User: The site on this CIA30 family protein from Pseudomonadota mixes greasy, aromatic and positively charged side chains across strands and loops. How can a nanobody cover the nonpolar patches without stranding the charges?

The target sequence is: MQAEVSTENNGGFVQMALDLADGEALDASSYAGLEIEVFGNGERYNAHLRTTDTRLPWQAYRASFSAEPQWRRLLLPFSDFAPHRIDQPLRRDRLRRLGLVAIGRPFTAELCVARVALYRGDD

The starting nanobody is: QVQLVESGGGLVQAGDSLRLSCAASGRFFEELNLGWFRQAPGKERERVASISGDDGSTDYADSVKGRFTISRDNAKRTLYLQMNTLKPEDTAVYYCAAVSEDGNLYWGQGTQVTVSS

Modelled complex:
């Protein structure tokens, strides 16, 4: 299944979160990654994937991106998401949540997200 | 969970210096993005200075550049704000803020700084 989810813009952005599953988990094993459409302030952000394996609040799988001050469509392959404070490799069949988190200067961060979707392909 | 406690505020005269401290509890202090904010009576809370947990880079509001210095001591788990050449306009409650790497925002309870002319 191809999935497409819109998120709300936030004012005073520090973190934006989207539940990927309407319940237990989203099985994205047939997909290559996330496609996001963003407009930012030129700063860097992490995409944090959380799964049923990330049981502690400091655990995630992380990929970074820059959000330019224009609408851009970005591809974030699952292979770019590196484990952070977790030994379990990313398992694509149990996604729960996506977080977009400012890296460098979170107190000046501005990020708008128009669309989040899964895409297919070879990494 | 992160808890923040500010100290070092007080009453001083214009031109004086103060150093504010913010003690942090919780895990992974060295990865926190830290900042100082202030709120004067009748005004909105504004950013004063910040320091990145990623690369240690700092940022300052224009009104304090050259006078204030933010720093952190990871061993003591403490954030500092050195405030030099204080002006009556710097009078405010100063708040420590932290953003963890998972994006959660934490605030201290604030410390009053009053600068008399």

Advisor: It needs to match shape and polarity together, since burying a charge without a partner is costly. All structures and binding effects here are computed predictions, and none has been measured. Each variant is compared with the incumbent, the best design so far. Numbering runs sequentially along each chain rather than following an antibody scheme.

User: What does G35S do in the binder's CDR1?

Advisor: Predicted affinity decreases. Serine adds a small polar side chain, but neither this variant nor the starting design has a reliable pose, so contacts offer no explanation. Gly35 stays.

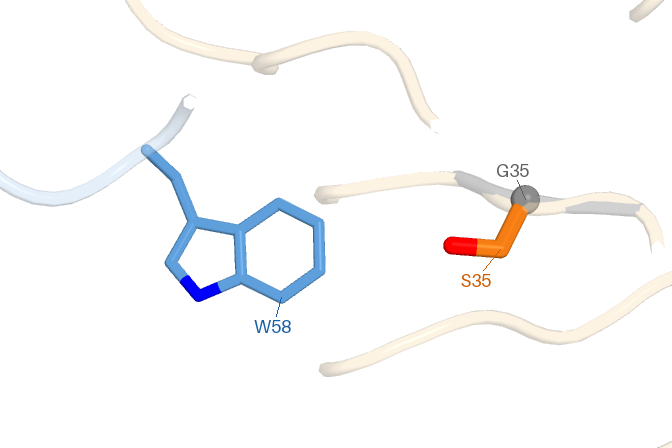
G35S near target Trp58, with the old binder overlaid on the new pose; close-ups show old side chains in gray, new ones in orange and target residues in blue. These views use one predicted model apiece and draw its polar contacts as dashes; the text counts only contacts that most of the models share.

User: And D102T, in CDR3?

Advisor: Predicted affinity is essentially unchanged. Threonine removes a negative charge, but the binder's placement remains uncertain, so this says little about what the position needs. Asp102 is kept.

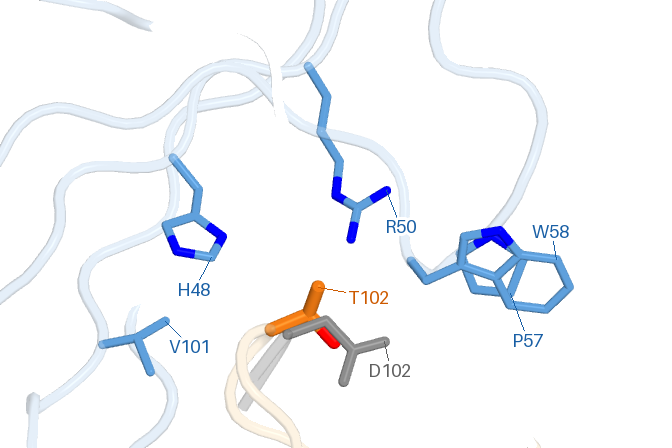
D102T with target His48, Arg50, Pro57, Trp58 and Val101.

User: What about D54W in CDR2?

Advisor: The predicted effect is negative. A small acid becomes a bulky aromatic, and without a trustworthy pose, size and charge cannot be separated as causes. The swap is dropped.

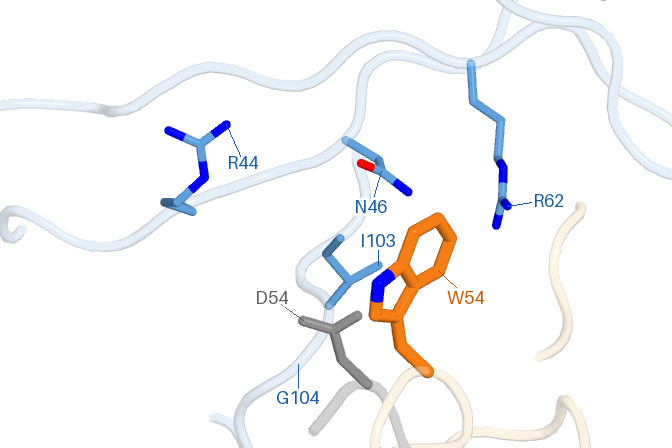
D54W with target Arg44, Asn46, Arg62, Ile103 and Gly104.

User: How does L34Y fare in CDR1?

Advisor: This variant is predicted to bind more weakly. Tyrosine is larger and more polar than leucine, but there are no dependable contacts to interpret. Leu34 remains.

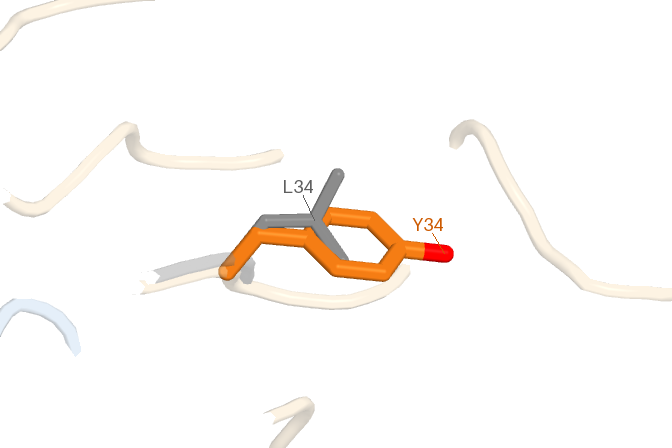
L34Y with the old binder overlaid on the new pose and no target residue close enough to draw.

User: Suppose F28M in CDR1 comes with L105Y in CDR3?

Advisor: The modelled interaction gets weaker. One position loses a ring and the other gains one. The pose is still unresolved and neither swap can be singled out, so the starting design remains the incumbent.

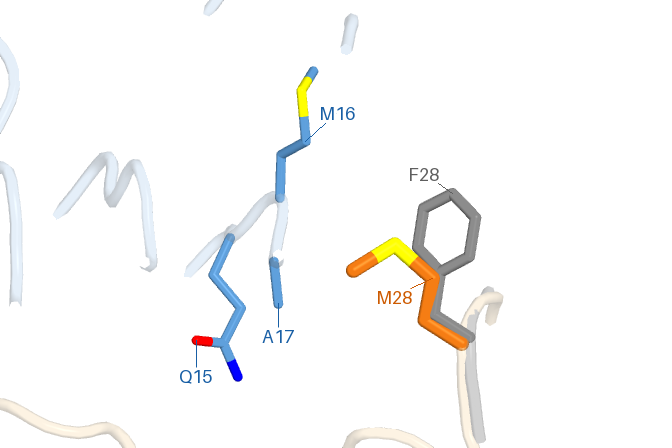
F28M with target Gln15, Met16 and Ala17, the old binder overlaid on the new pose.

User: What happens with E101L in CDR3?

Advisor: Predicted affinity increases greatly, and a well-defined pose appears. Glu101 had no reliable placement, whereas the binder's Leu101 nestles against target His48, Trp58, Ala60 and His84, and its backbone hydrogen-bonds to that of target Pro57. These rings and the alanine methyl plausibly suit a hydrocarbon better than a carboxylate, which is expensive to strip of water. This variant becomes the incumbent.

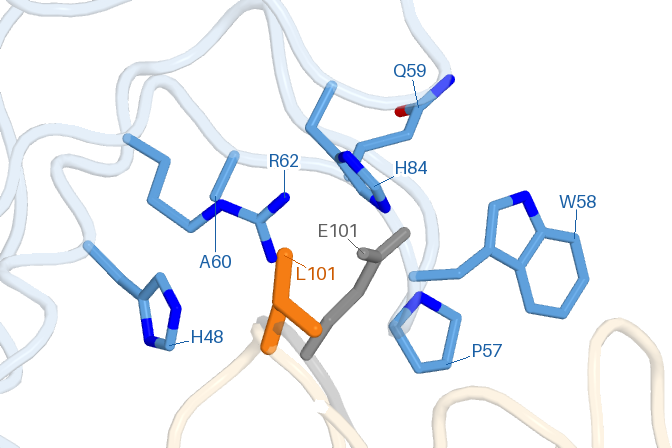
E101L with target His48, Pro57, Trp58, Ala60 and His84, the old binder overlaid on the new pose.

User: And S100Y, next door?

Advisor: The predicted effect is neutral. The binder's Ser100 touches target Pro57 and hydrogen-bonds to its backbone. Tyrosine gives up that bond but lies against both Pro57 and Trp58, so the gain and loss may cancel. The incumbent keeps serine.

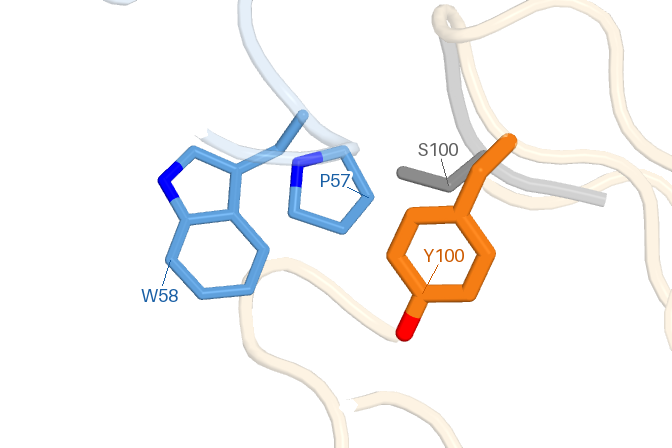
S100Y with target Pro57 and Trp58.

User: What about L101I together with D102E?

Advisor: The pair is expected to reduce affinity sharply. The binder's Ile101 retains target Trp58 and His84 but loses His48, Ala60 and the backbone bond to Pro57. Binder residue 102 also leaves Pro57, its backbone now bonding to target Gln15. In CDR2, Asp54 loses target Asn46 and Arg62, although CDR1's Glu30 gains a salt bridge to target Arg85. Altered branching or a longer acid may shift the whole binder, but their effects cannot be separated. Neither is kept.

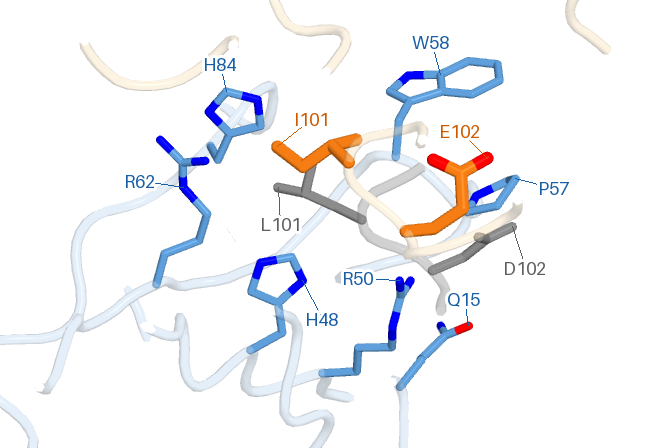
L101I and D102E with target Gln15, His48, Pro57, Trp58 and His84.

User: What does V99R do in CDR3?

Advisor: It is expected to enhance affinity. The binder's Val99 touches only target Phe107. Arginine keeps that contact, extends to target Val101 and Gln15, and hydrogen-bonds to Gln15, while binder Leu105 also meets Phe107. A long hydrocarbon stem with a polar tip seems suited to this mixed surface. Arg99 joins the incumbent.

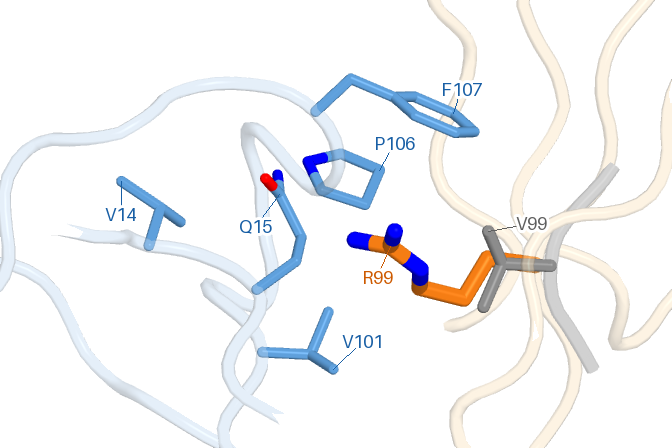
V99R with target Gln15, Val101 and Phe107.

User: Back in CDR1, how do F28Y and E31D fare together?

Advisor: Predicted affinity decreases. The binder's Tyr28 rests on target Trp58 and Arg85 just as phenylalanine does, and Asp31 preserves glutamate's hydrogen bond to target His84 and salt bridge to Arg85. Binder Glu30 and Asp102 even add contacts with target Arg85 and Arg50, respectively. The contacts do not explain the decline, and both swaps are discarded.

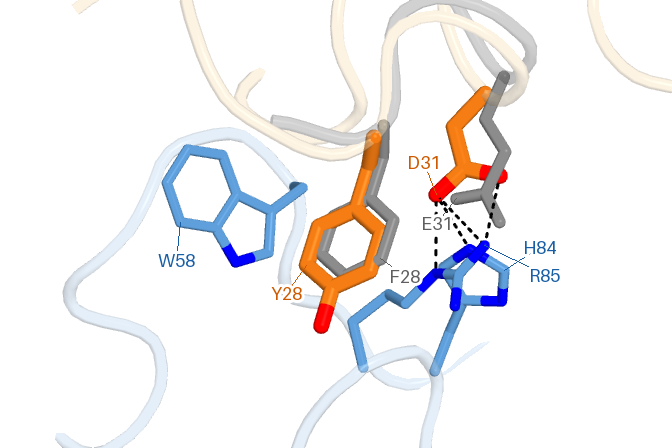
F28Y and E31D with target Trp58, His84 and Arg85.

User: What about S52N in CDR2?

Advisor: The modelled interaction gets much weaker. The binder's Ser52 hydrogen-bonds to the backbone of target Ile103 and sits against Gly104; with asparagine, there is no longer a credible pose. Such a close approach to the target's backbone probably leaves room for a hydroxyl but not a larger amide. Ser52 stays.

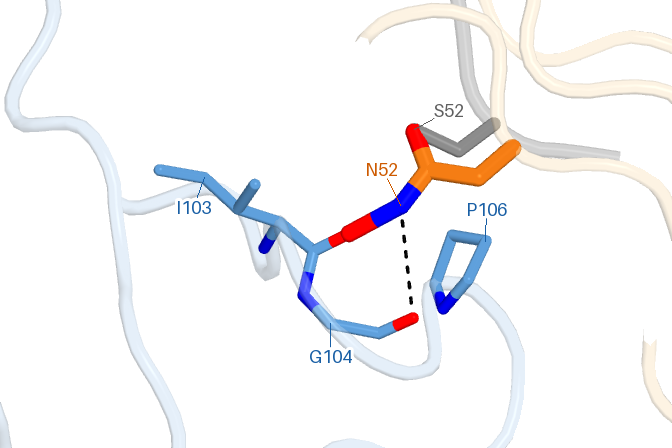
S52N with target Ile103, Gly104 and Pro106.

User: Suppose S100Y is combined with G103L in CDR3?

Advisor: This variant is predicted to bind more tightly. The binder's Tyr100 again trades serine's hydrogen bond for contact with target Trp58. Binder Gly103 only grazes target Ala17 and Arg97, whereas leucine lies against Arg50 and Pro57.

The loop also resettles. Binder residues 101 and 102 lose their backbone bonds to target Pro57, and Leu101 leaves Ala60, but Asp102 now hydrogen-bonds to target His48. In CDR2, Asp55 reaches target Ile103. Since S100Y was neutral earlier, leucine may supply the gain, but it is not tested alone and the two may cooperate. Both enter the incumbent.

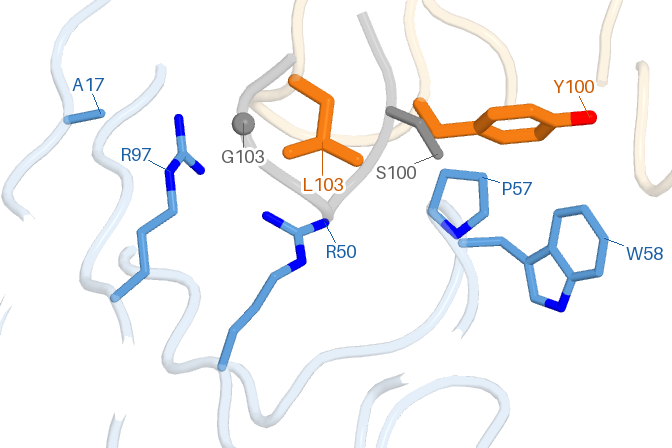
S100Y and G103L with target Ala17, Arg50, Pro57, Trp58 and Arg97.

User: What does Y100A do from there?

Advisor: The predicted effect is negative. The binder's Ala100 still touches target Pro57 but cannot reach Trp58. The loop's backbone bonds to Pro57 return, while binder Asp102 loses target His48. Alanine offers neither tyrosine's ring nor serine's hydrogen bond, which may explain the decline. Tyr100 is retained.

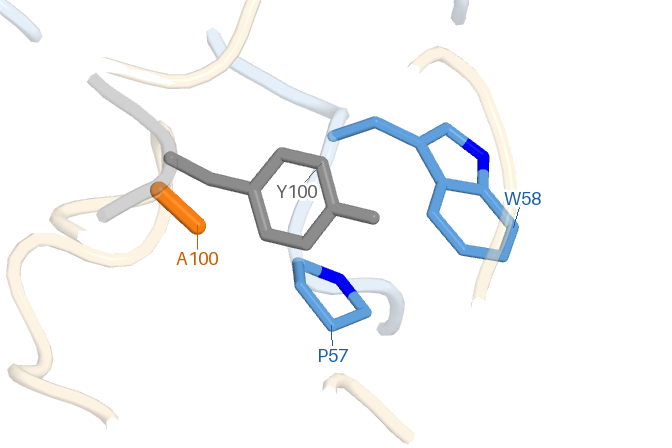
Y100A with target Pro57 and Trp58.

User: And R99L?

Advisor: Predicted affinity decreases. In the incumbent, the binder's Arg99 lies on target Phe107 and now hydrogen-bonds to the backbone of Pro106. Leucine touches target Val101 and Phe107 but cannot form that bond, and binder Asp102 loses its bond to target His48, though a few contacts appear elsewhere. Valine and leucine both trail arginine, suggesting that its reach and polar tip matter. Arg99 stays.

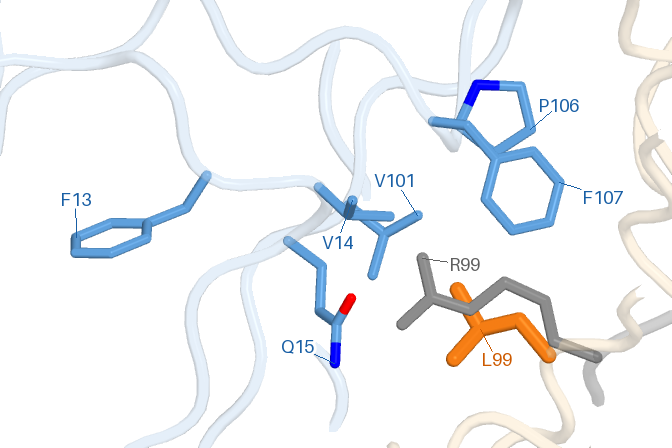
R99L with target Val101, Pro106 and Phe107.

User: How about Y100F with L103Q?

Advisor: The variant is predicted to bind far more weakly. The binder's Phe100 keeps target Trp58 but loses Pro57, while Gln103 keeps Pro57 but loses target Arg50. Binder Arg99 also slips off target Phe107, and Asp102 loses its hydrogen bond to target His48. The missing hydroxyl, the new amide or both could be unsettling CDR3. The incumbent stands.

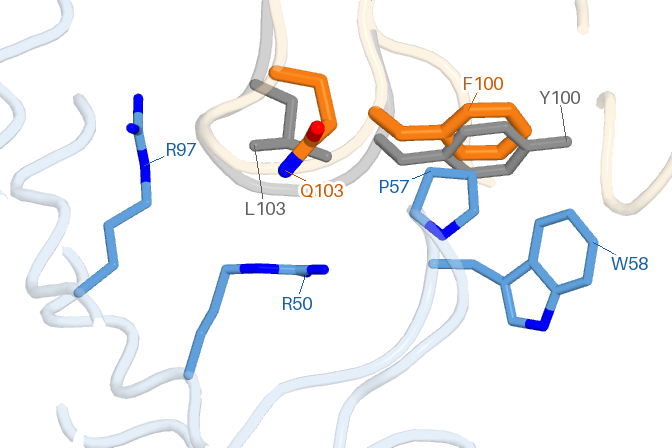
Y100F and L103Q with target Arg50, Pro57, Trp58 and Arg97.

User: What happens with S52I and L103V?

Advisor: Predicted affinity decreases steeply, and the pose becomes unreliable. Isoleucine cannot make binder Ser52's hydrogen bond to target Ile103, and may crowd Gly104 and Pro106. Valine has less reach than binder Leu103, which contacts target Arg50 and Pro57. The asparagine result makes position 52 a reasonable suspect, but this pair isolates neither swap. Both are dropped.

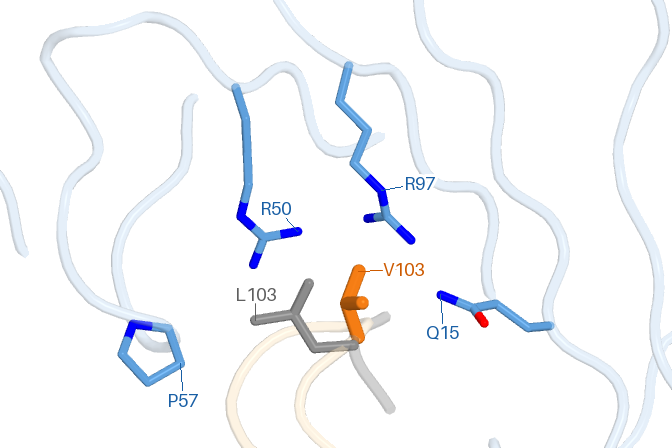
L103V with target Gln15, Arg50, Pro57 and Arg97, the variant overlaid on the earlier design's pose.

User: And L34M in CDR1?

Advisor: The modelled interaction is about as strong as before. Leucine and methionine both merely brush target Phe107, so this position seems peripheral to the interface. Binder Asp102 loses target Val101 and binder Asn104 loses its bond to target Gln15, with no clear predicted cost. Leu34 is kept.

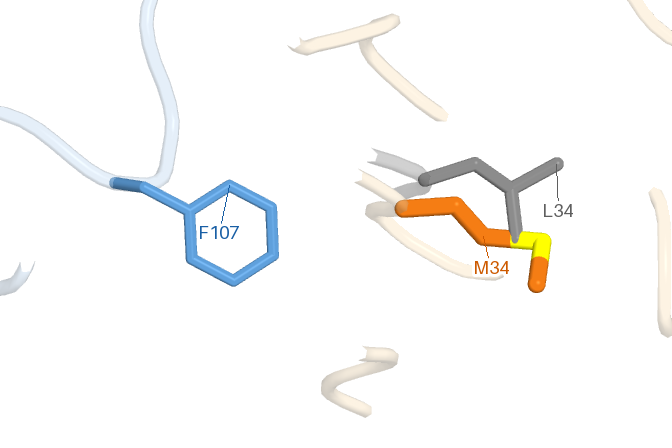
L34M with target Phe107.

User: Which design comes out best overall?

Advisor: The one carrying V99R, S100Y, E101L and G103L, all in CDR3. It is predicted to bind far more tightly than the starting nanobody, with a well-defined interface.

Its sequence is: QVQLVESGGGLVQAGDSLRLSCAASGRFFEELNLGWFRQAPGKERERVASISGDDGSTDYADSVKGRFTISRDNAKRTLYLQMNTLKPEDTAVYYCAARYLDLNLYWGQGTQVTVSS

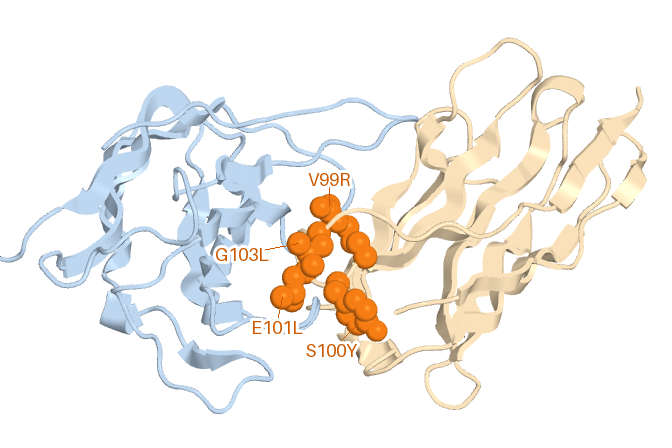
The whole final complex, with the target in pale blue, the binder in pale orange and side chains that differ from the start as orange spheres.

User: So what does this target want from a binder?

Advisor: The predictions favor a CDR3 that alternates nonpolar packing with well-placed polar groups. The clearest preference is leucine at binder position 101, against target His48 and Trp58. Tyr100 and Leu103 are favored together, covering the target's Pro57, Trp58 and Arg50. Position 99 benefits from a long hydrogen-bond donor beside target Pro106 and Phe107. Binder Asp102 pairs with target Arg50, Arg97 and His48, although no variant isolates its contribution in this pose.

In CDR2, the predictions favor a small serine at position 52, close to the target's Ile103 backbone. In CDR1, binder Phe28 packs against target Trp58, while Glu30 and Glu31 form salt bridges with target Arg85, though their individual value is untested.

The predictions argue against glutamate at binder position 101, a bulkier residue at 52, a purely nonpolar one at 99 and alanine at 100. They also advise caution with conservative-looking pairs such as L101I with D102E or F28Y with E31D, since this site appears sensitive to exact side-chain shape as well as to charge and polarity.